# Tuning an antibody against a sigma-70 region 2 protein

The target is an RNA polymerase sigma-70 region 2 domain-containing protein from Bacillaceae.

Target sequence: MHIDKLLIERIQKRDTRALEELYDRYSSYLYNLIKRKTNDVKQIISLLKQLFQEIWQNPHHFLQEKYVSIALSNYCMKHL

Starting antibody Fv, with VH and VL each numbered sequentially: VH: QVQLQESGPGLVAPSQSLSITCTVSGFSLTNVFMNWVRQPPGKGLEWLGMIDLGGGTEYNSALKSRLSISKDNSKSQVFLKMNSLHTDDTARYYCARKRVFHAGYWGQGTTVTVSS VL: DIVLTQSPASLSASVGETVTITCRASGNIDNDLAWYQQKQGKSPQLLVYYADILADGVPSRFSGSGSGTQYSLKINSLQPDDFGSYYCQHNDGFRWTFGGGTKLEIK

Co-folded model of the target and the binder:
Amino acid sequence: MHIDKLLIERIQKRDTRALEELYDRYSSYLYNLIKRKTNDVKQIISLLKQLFQEIWQNPHHFLQEKYVSIALSNYCMKHL
Amino acid sequence: QVQLQESGPGLVAPSQSLSITCTVSGFSLTNVFMNWVRQPPGKGLEWLGMIDLGGGTEYNSALKSRLSISKDNSKSQVFLKMNSLHTDDTARYYCARKRVFHAGYWGQGTTVTVSS
Amino acid sequence: DIVLTQSPASLSASVGETVTITCRASGNIDNDLAWYQQKQGKSPQLLVYYADILADGVPSRFSGSGSGTQYSLKINSLQPDDFGSYYCQHNDGFRWTFGGGTKLEIK
Repeated sequence: MHIDKLLIERIQKRDTRALEELYDRYSSYLYNLIKRKTNDVKQIISLLKQLFQEIWQNPHHFLQEKYVSIALSNYCMKHL
Repeated sequence: QVQLQESGPGLVAPSQSLSITCTVSGFSLTNVFMNWVRQPPGKGLEWLGMIDLGGGTEYNSALKSRLSISKDNSKSQVFLKMNSLHTDDTARYYCARKRVFHAGYWGQGTTVTVSS
Repeated sequence: DIVLTQSPASLSASVGETVTITCRASGNIDNDLAWYQQKQGKSPQLLVYYADILADGVPSRFSGSGSGTQYSLKINSLQPDDFGSYYCQHNDGFRWTFGGGTKLEIK
């Protein structure tokens, strides 16, 4: 089982350490991904905050793609 | 084990500049927000500013003209500089790490006294 | 800019009592509110974040609640070790705002 899907399943069980692990895995990658589309630092930070709030509130939304990484990237691109 | 340690000058004269270094260990500066907070004696907490994952900065609007925050990821160090000191800048200065929603790790702080 | 109004500014209570500290935001902050404890001479210690999530290692007698503009920290069965100052804090993503603090004195 892919580690990212296990992290989402732990988040579904309200495990905050799993949310922190997911953040540690993807925050830098996602920051730079968003930065390729905008130079507005406030927009980058707000989108990361919005993403991780959504992961915490509705983690099942991030199991709809083959890979969690695709779900994360799609969210960021959609909400730019 | 996560650690943050502030190092500053202790005593500084008015009109001079303050430089404080926060040295971190147990994590990378490339995926966290680093924040500076001060606390004057007997008073509350005042946010000074932050530096984000990619080096972007934001500052307290009232202090912005006097503040500069920078970092060196390879040295695991974050820097605070404040110009044109007043006696009102006497405080304990903290660095703090923020990840997702919260800042769970703070340094023990360093006291800076601005005295004529 | 969000302003946090914390009350009371100080309070005294006996060991074993239950106390509640409140924090009102000047606008909706969507549960992005943290509570910190600061003992004299020490750095702030996180108690609660995202309104109601208890930080690791914090006793379950601490609890946070609230939504929108109104938030509370509740301390059940007050212990001698709970005295000190308490701060609420909002983070809009990049700026931090602190409440004015509440000094809790144990009788």

Every structure and outcome here comes from comparing computed models, and none is measured.

## The heavy-chain loops and their neighbours

Problem: Trial 1 combines VH N31E, VH R99T, VH V100L and VL F94T. On the target, VH N31 hydrogen-bonds to Y23, VH R99 forms salt bridges with E20 and D24, VH V100 touches L19, Y23 and F52, and VL F94 meets K42 and I45. What would you expect?

Solution: Expect much weaker binding, so the starting design remains the incumbent. The antibody shifts, and VH E31 and VL T94 only graze the target. VH L100 reaches target L48 and K49, but VH T99 loses both salt bridges, one plausible cost among several.

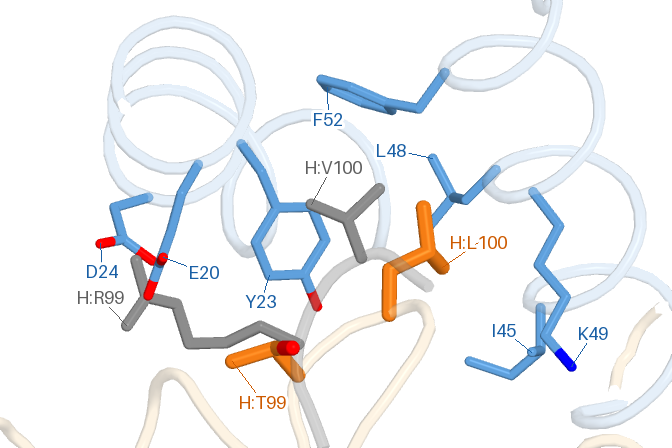
VH V100L and VH R99T near target E20, Y23, D24 and F52, with old side chains gray, new ones orange and target residues blue. Here and below, any dashes link polar atoms that lie close in one sampled model; only those that persist from model to model count as bonds in the text.

Problem: Trial 2 makes VH R99L alone, replacing the arginine paired with target E20 and D24. What happens to affinity?

Solution: Predicted affinity falls sharply. Leucine still rests against E20 and Y23 but cannot form salt bridges. Positive charge seems important here, even though VH R97 picks up D24.

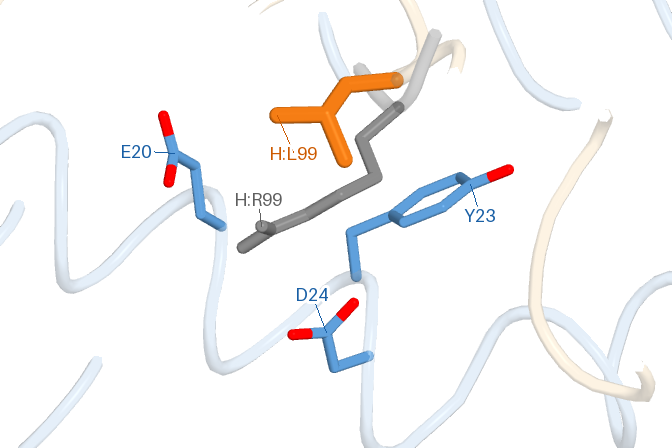
VH R99L beside target E20, Y23 and D24.

Problem: Trial 3 pairs VH R99L with VH G54S, at a glycine that skims target Y31 and K35. What is the impact on binding strength?

Solution: Modelled binding strength decreases greatly. The serine barely engages those residues, and the leucine keeps only target Y23. The missing salt bridges are again the likely cause.

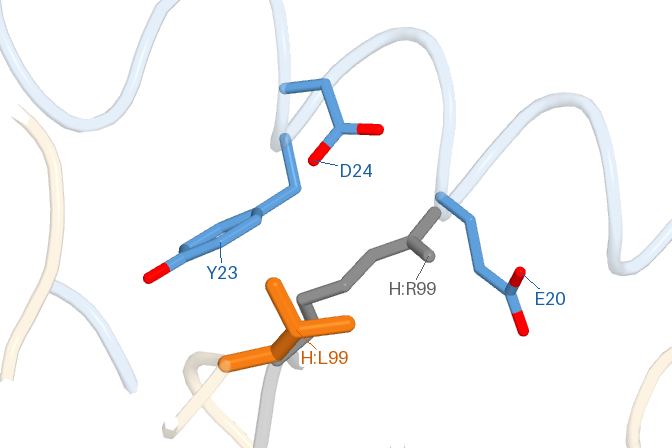
VH R99L with target E20, Y23 and D24.

Problem: Trial 4 combines VH G54W, VH V100M, VH H102N and VL Y50F. On the target, VH G54 skims Y31 and K35, VH V100 touches L19, Y23 and F52, VH H102 hydrogen-bonds to E20, and VL Y50 contacts W56 and Q57. What would you expect?

Solution: Expect weaker binding. In a shifted pose, the tryptophan covers Y31 and K35, the methionine keeps valine's partners, and the phenylalanine meets F52 and Q53. Lost hydrogen bonds to E20, Q57 and Y31 may outweigh the added contact.

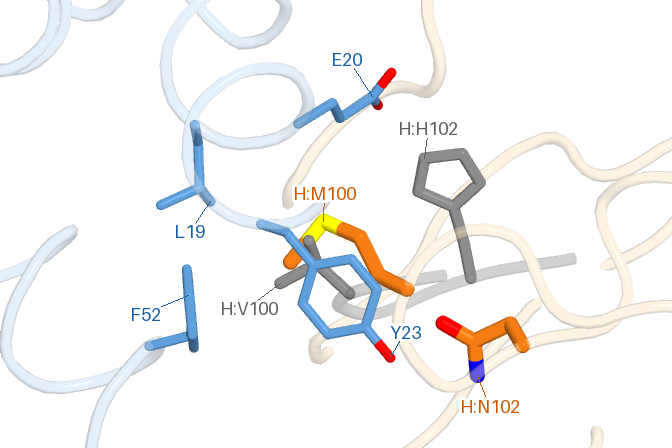
VH V100M and VH H102N near target L19, E20, Y23 and F52.

Problem: Trial 5 combines VH G54S, VH K98E, VH V100L and VL F94T. VH K98 has no stable contact, while VH G54 skims target Y31 and K35, VH V100 touches L19, Y23 and F52, and VL F94 meets K42 and I45. What happens to affinity?

Solution: Predicted affinity rises, and all four substitutions enter the incumbent. The antibody repositions: VH E98 hydrogen-bonds to target Y23, VH L100 adds E20 to valine's contacts, VL T94 meets V41, and VH S54 brushes K35. Fuller packing around Y23 may help, but this trial cannot divide the credit.

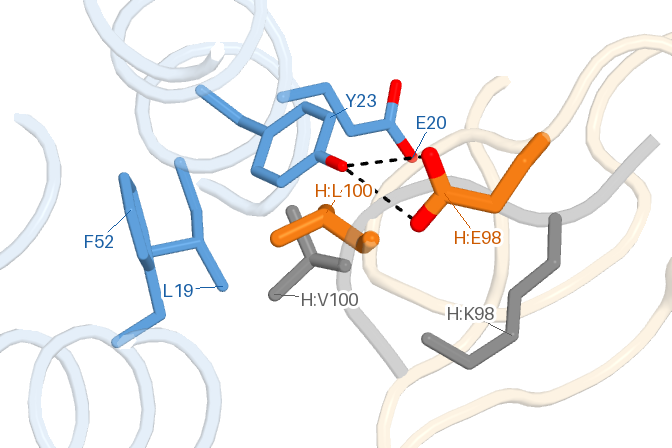
VH V100L and VH K98E near target L19, E20, Y23 and F52.

Problem: Trial 6 makes VH L100V, where leucine contacts target L19, E20, Y23 and F52. How does binding strength respond?

Solution: Computed binding strength drops steeply. Valine loses L19 and F52, and the VH E98 hydrogen bond disappears. In this pose, leucine's extra reach appears necessary to span the hydrophobic patch.

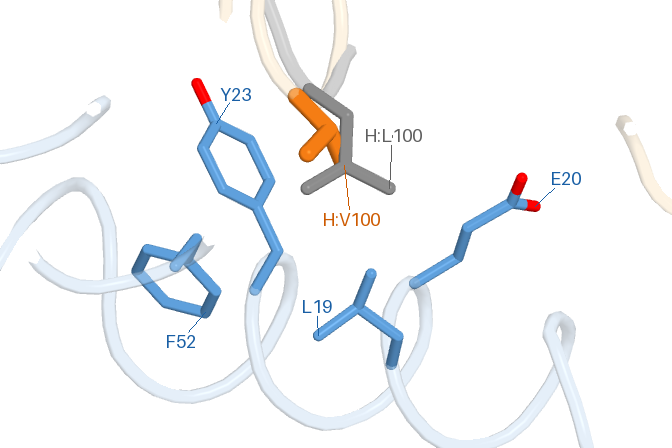
VH L100V against target L19, E20, Y23 and F52.

Problem: Trial 7 pairs VH S54T with VH L100Q. The serine brushes target K35, and the leucine spans L19, E20, Y23 and F52. What would you expect?

Solution: Expect weaker binding. Threonine settles against K35, but glutamine keeps only Y23. Its polar amide probably suits the greasy patch poorly.

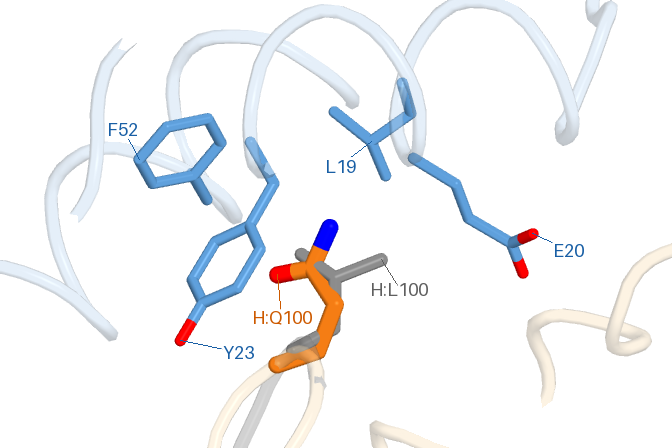
VH L100Q facing target L19, E20, Y23 and F52.

## Around target E20 and Y23

Problem: Trial 8 pairs VH V32A with VL D56S. The valine has no lasting target contact, while the aspartate lies against target R17, close to E20. What happens to affinity?

Solution: Predicted affinity rises, and both substitutions carry forward. VL S56 keeps R17 and hydrogen-bonds to E20 through both backbone and side chain. Replacing charge repulsion with hydrogen bonding is the likely benefit, though VH A32, still out of contact, could contribute indirectly.

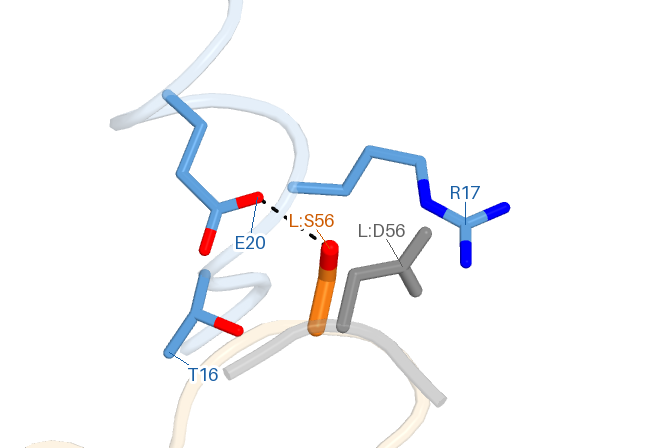
VL D56S beside target T16, R17 and E20.

Problem: Trial 9 pairs VH E98Q with VH L100Y. The glutamate hydrogen-bonds to target Y23, and the leucine covers L19, E20, Y23 and F52. What is the impact on binding strength?

Solution: Modelled binding strength decreases greatly. Glutamine disengages, while tyrosine loses E20 but keeps the hydrophobic partners and gains a backbone hydrogen bond to Y23. Neighbouring VH F101 loses target F52, so the larger ring may crowd the loop.

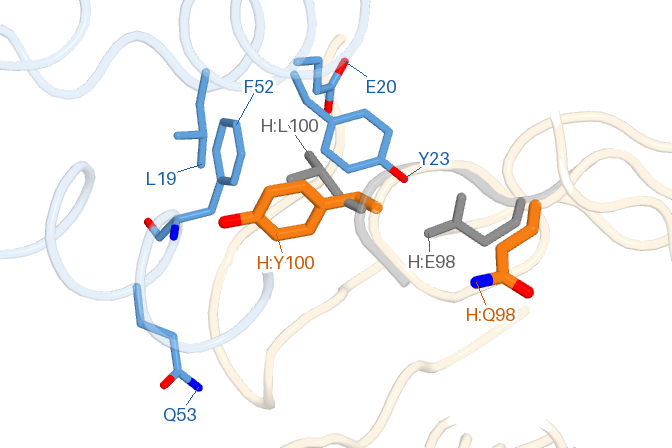
VH L100Y and VH E98Q near target L19, E20, Y23 and F52.

Problem: Trial 10 pairs VH E98Q with VL S56T, replacing residues that hydrogen-bond to target Y23 and E20, respectively. What would you expect?

Solution: Expect weaker binding. Threonine preserves serine's contacts, but glutamine only grazes Y23, and VL Y49 loses its hydrogen bond to target E20. Either loss could matter.

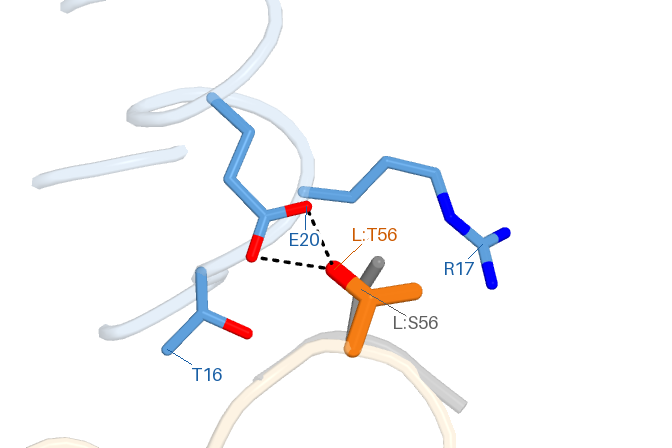
VL S56T beside target T16, R17 and E20.

Problem: Trial 11 applies VH R99L to the current incumbent, whose arginine bridges target E20 and D24. What happens to affinity?

Solution: Predicted affinity holds about steady, and the incumbent stays. Leucine touches target E20 and Y23, while VH R97 picks up D24. That also happens in trial 2, so these contacts do not explain the new tolerance.

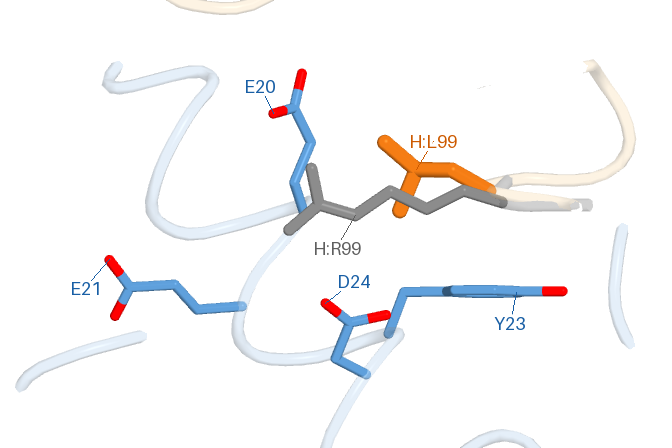
VH R99L among target E20, E21, Y23 and D24.

## Around target S28, Y31 and I45

Problem: Trial 12 pairs VH N31K with VH L53I. The asparagine hydrogen-bonds to target S28, and the leucine rests on S28 and Y31. How does binding strength respond?

Solution: Computed binding strength is essentially unaffected, and neither substitution is kept. Lysine touches S28 without the hydrogen bond, and isoleucine retains both partners, suggesting some latitude here.

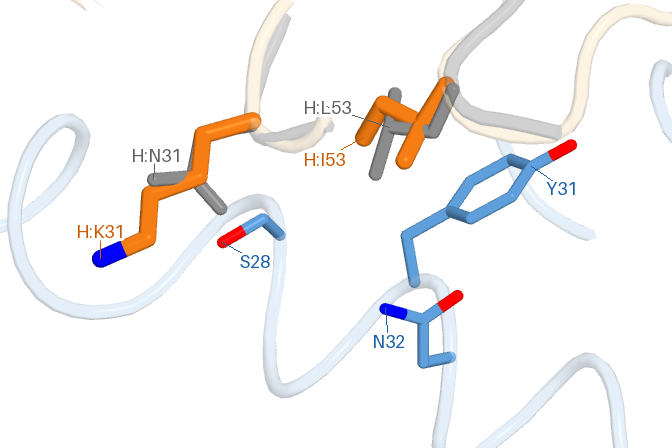
VH L53I and VH N31K near target S28, Y31 and N32.

Problem: Trial 13 makes VL N91R, at an asparagine whose backbone hydrogen-bonds to target K49. What would you expect?

Solution: Expect stronger binding, making this the new incumbent. Arginine keeps that bond and reaches target I45, perhaps helping through its long aliphatic stem. Elsewhere, VH S54 gains a hydrogen bond to target Y31 while VH E98 loses its bond to Y23, so the cause may not be purely local.

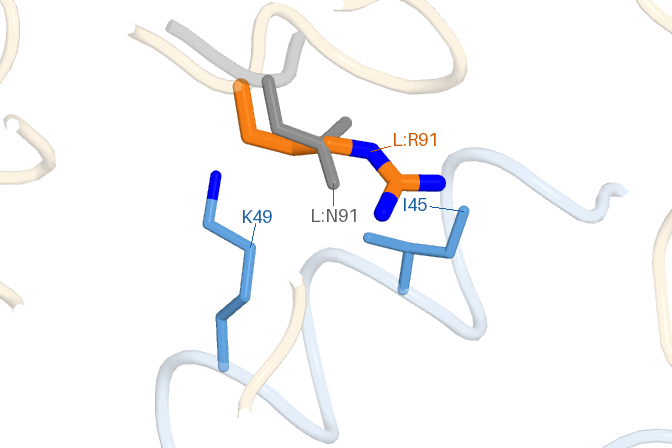
VL N91R beside target I45 and K49.

## The light-chain face

Problem: Trial 14 makes VL I53Y, where isoleucine lies against target T16 and W56. What happens to affinity?

Solution: Predicted affinity changes little, so isoleucine stays. Tyrosine keeps W56 and trades T16 for L19, apparently an even exchange.

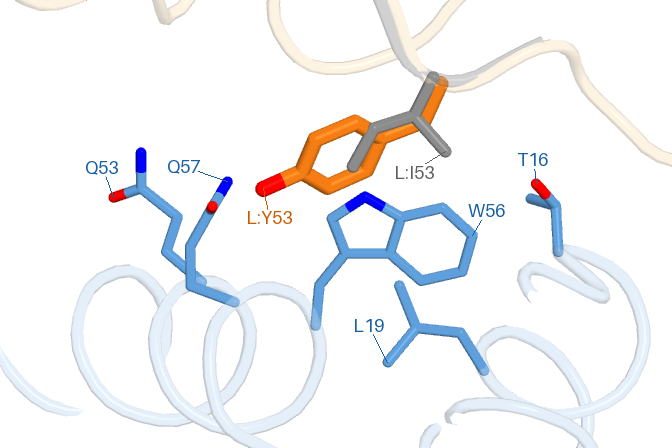
VL I53Y near target T16, L19 and W56.

Problem: Trial 15 makes VL D32N, at an aspartate that forms a salt bridge with target K49. What is the impact on binding strength?

Solution: Modelled binding strength is about the same, and aspartate stays. Asparagine touches K49 without the charge pairing. The bridge may be worth little, or renewed contact between VH F101 and target F52 may compensate.

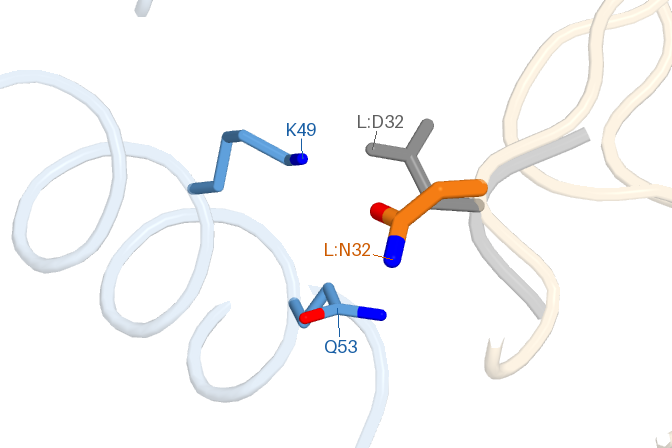
VL D32N beside target K49 and Q53.

Problem: Trial 16 makes VL Y49L, at a framework tyrosine that touches target T16 and hydrogen-bonds to E20. What would you expect?

Solution: Expect roughly unchanged binding, leaving the incumbent in place. Leucine makes no persistent target contact. The tyrosine may be dispensable because other antibody residues also engage T16 and E20.

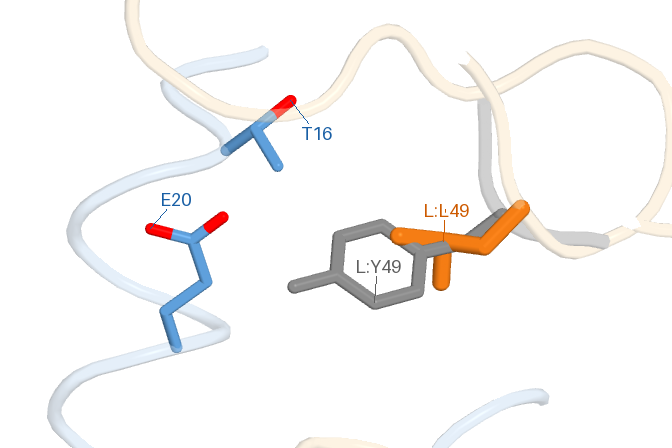
VL Y49L near target T16 and E20.

## The whole interface

The best design carries VH V32A, G54S, K98E and V100L, plus VL D56S, N91R and F94T. Its interface is modelled with confidence, and its predicted binding is far better than the starting design's.

Final sequence: VH: QVQLQESGPGLVAPSQSLSITCTVSGFSLTNAFMNWVRQPPGKGLEWLGMIDLSGGTEYNSALKSRLSISKDNSKSQVFLKMNSLHTDDTARYYCARERLFHAGYWGQGTTVTVSS VL: DIVLTQSPASLSASVGETVTITCRASGNIDNDLAWYQQKQGKSPQLLVYYADILASGVPSRFSGSGSGTQYSLKINSLQPDDFGSYYCQHRDGTRWTFGGGTKLEIK

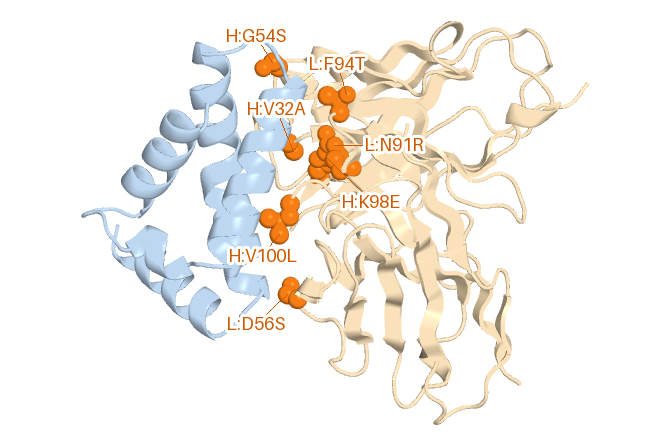
The final complex, with the target pale blue, the antibody pale orange and substituted side chains as orange spheres.

The predictions most clearly favor leucine at VH 100, spanning target L19, Y23 and F52. Returning to valine is costly, and glutamine, tyrosine and methionine appear only in losing combinations.

Around acidic target E20 and D24, they favor positive or neutral hydrogen-bonding partners: arginine at VH 97 and VH 99, and serine at VL 56. Avoid aspartate at VL 56, and be wary of removing VH R99, whose value depends on the surrounding design. Glutamate is the safer choice at VH 98, although glutamine is never tested alone.

Near target I45 and K49, the predictions favor a long arginine at VL 91. By contrast, VL 32, VL 49 and VL 53 each tolerate the substitution tried, so a visible contact is not always an essential one.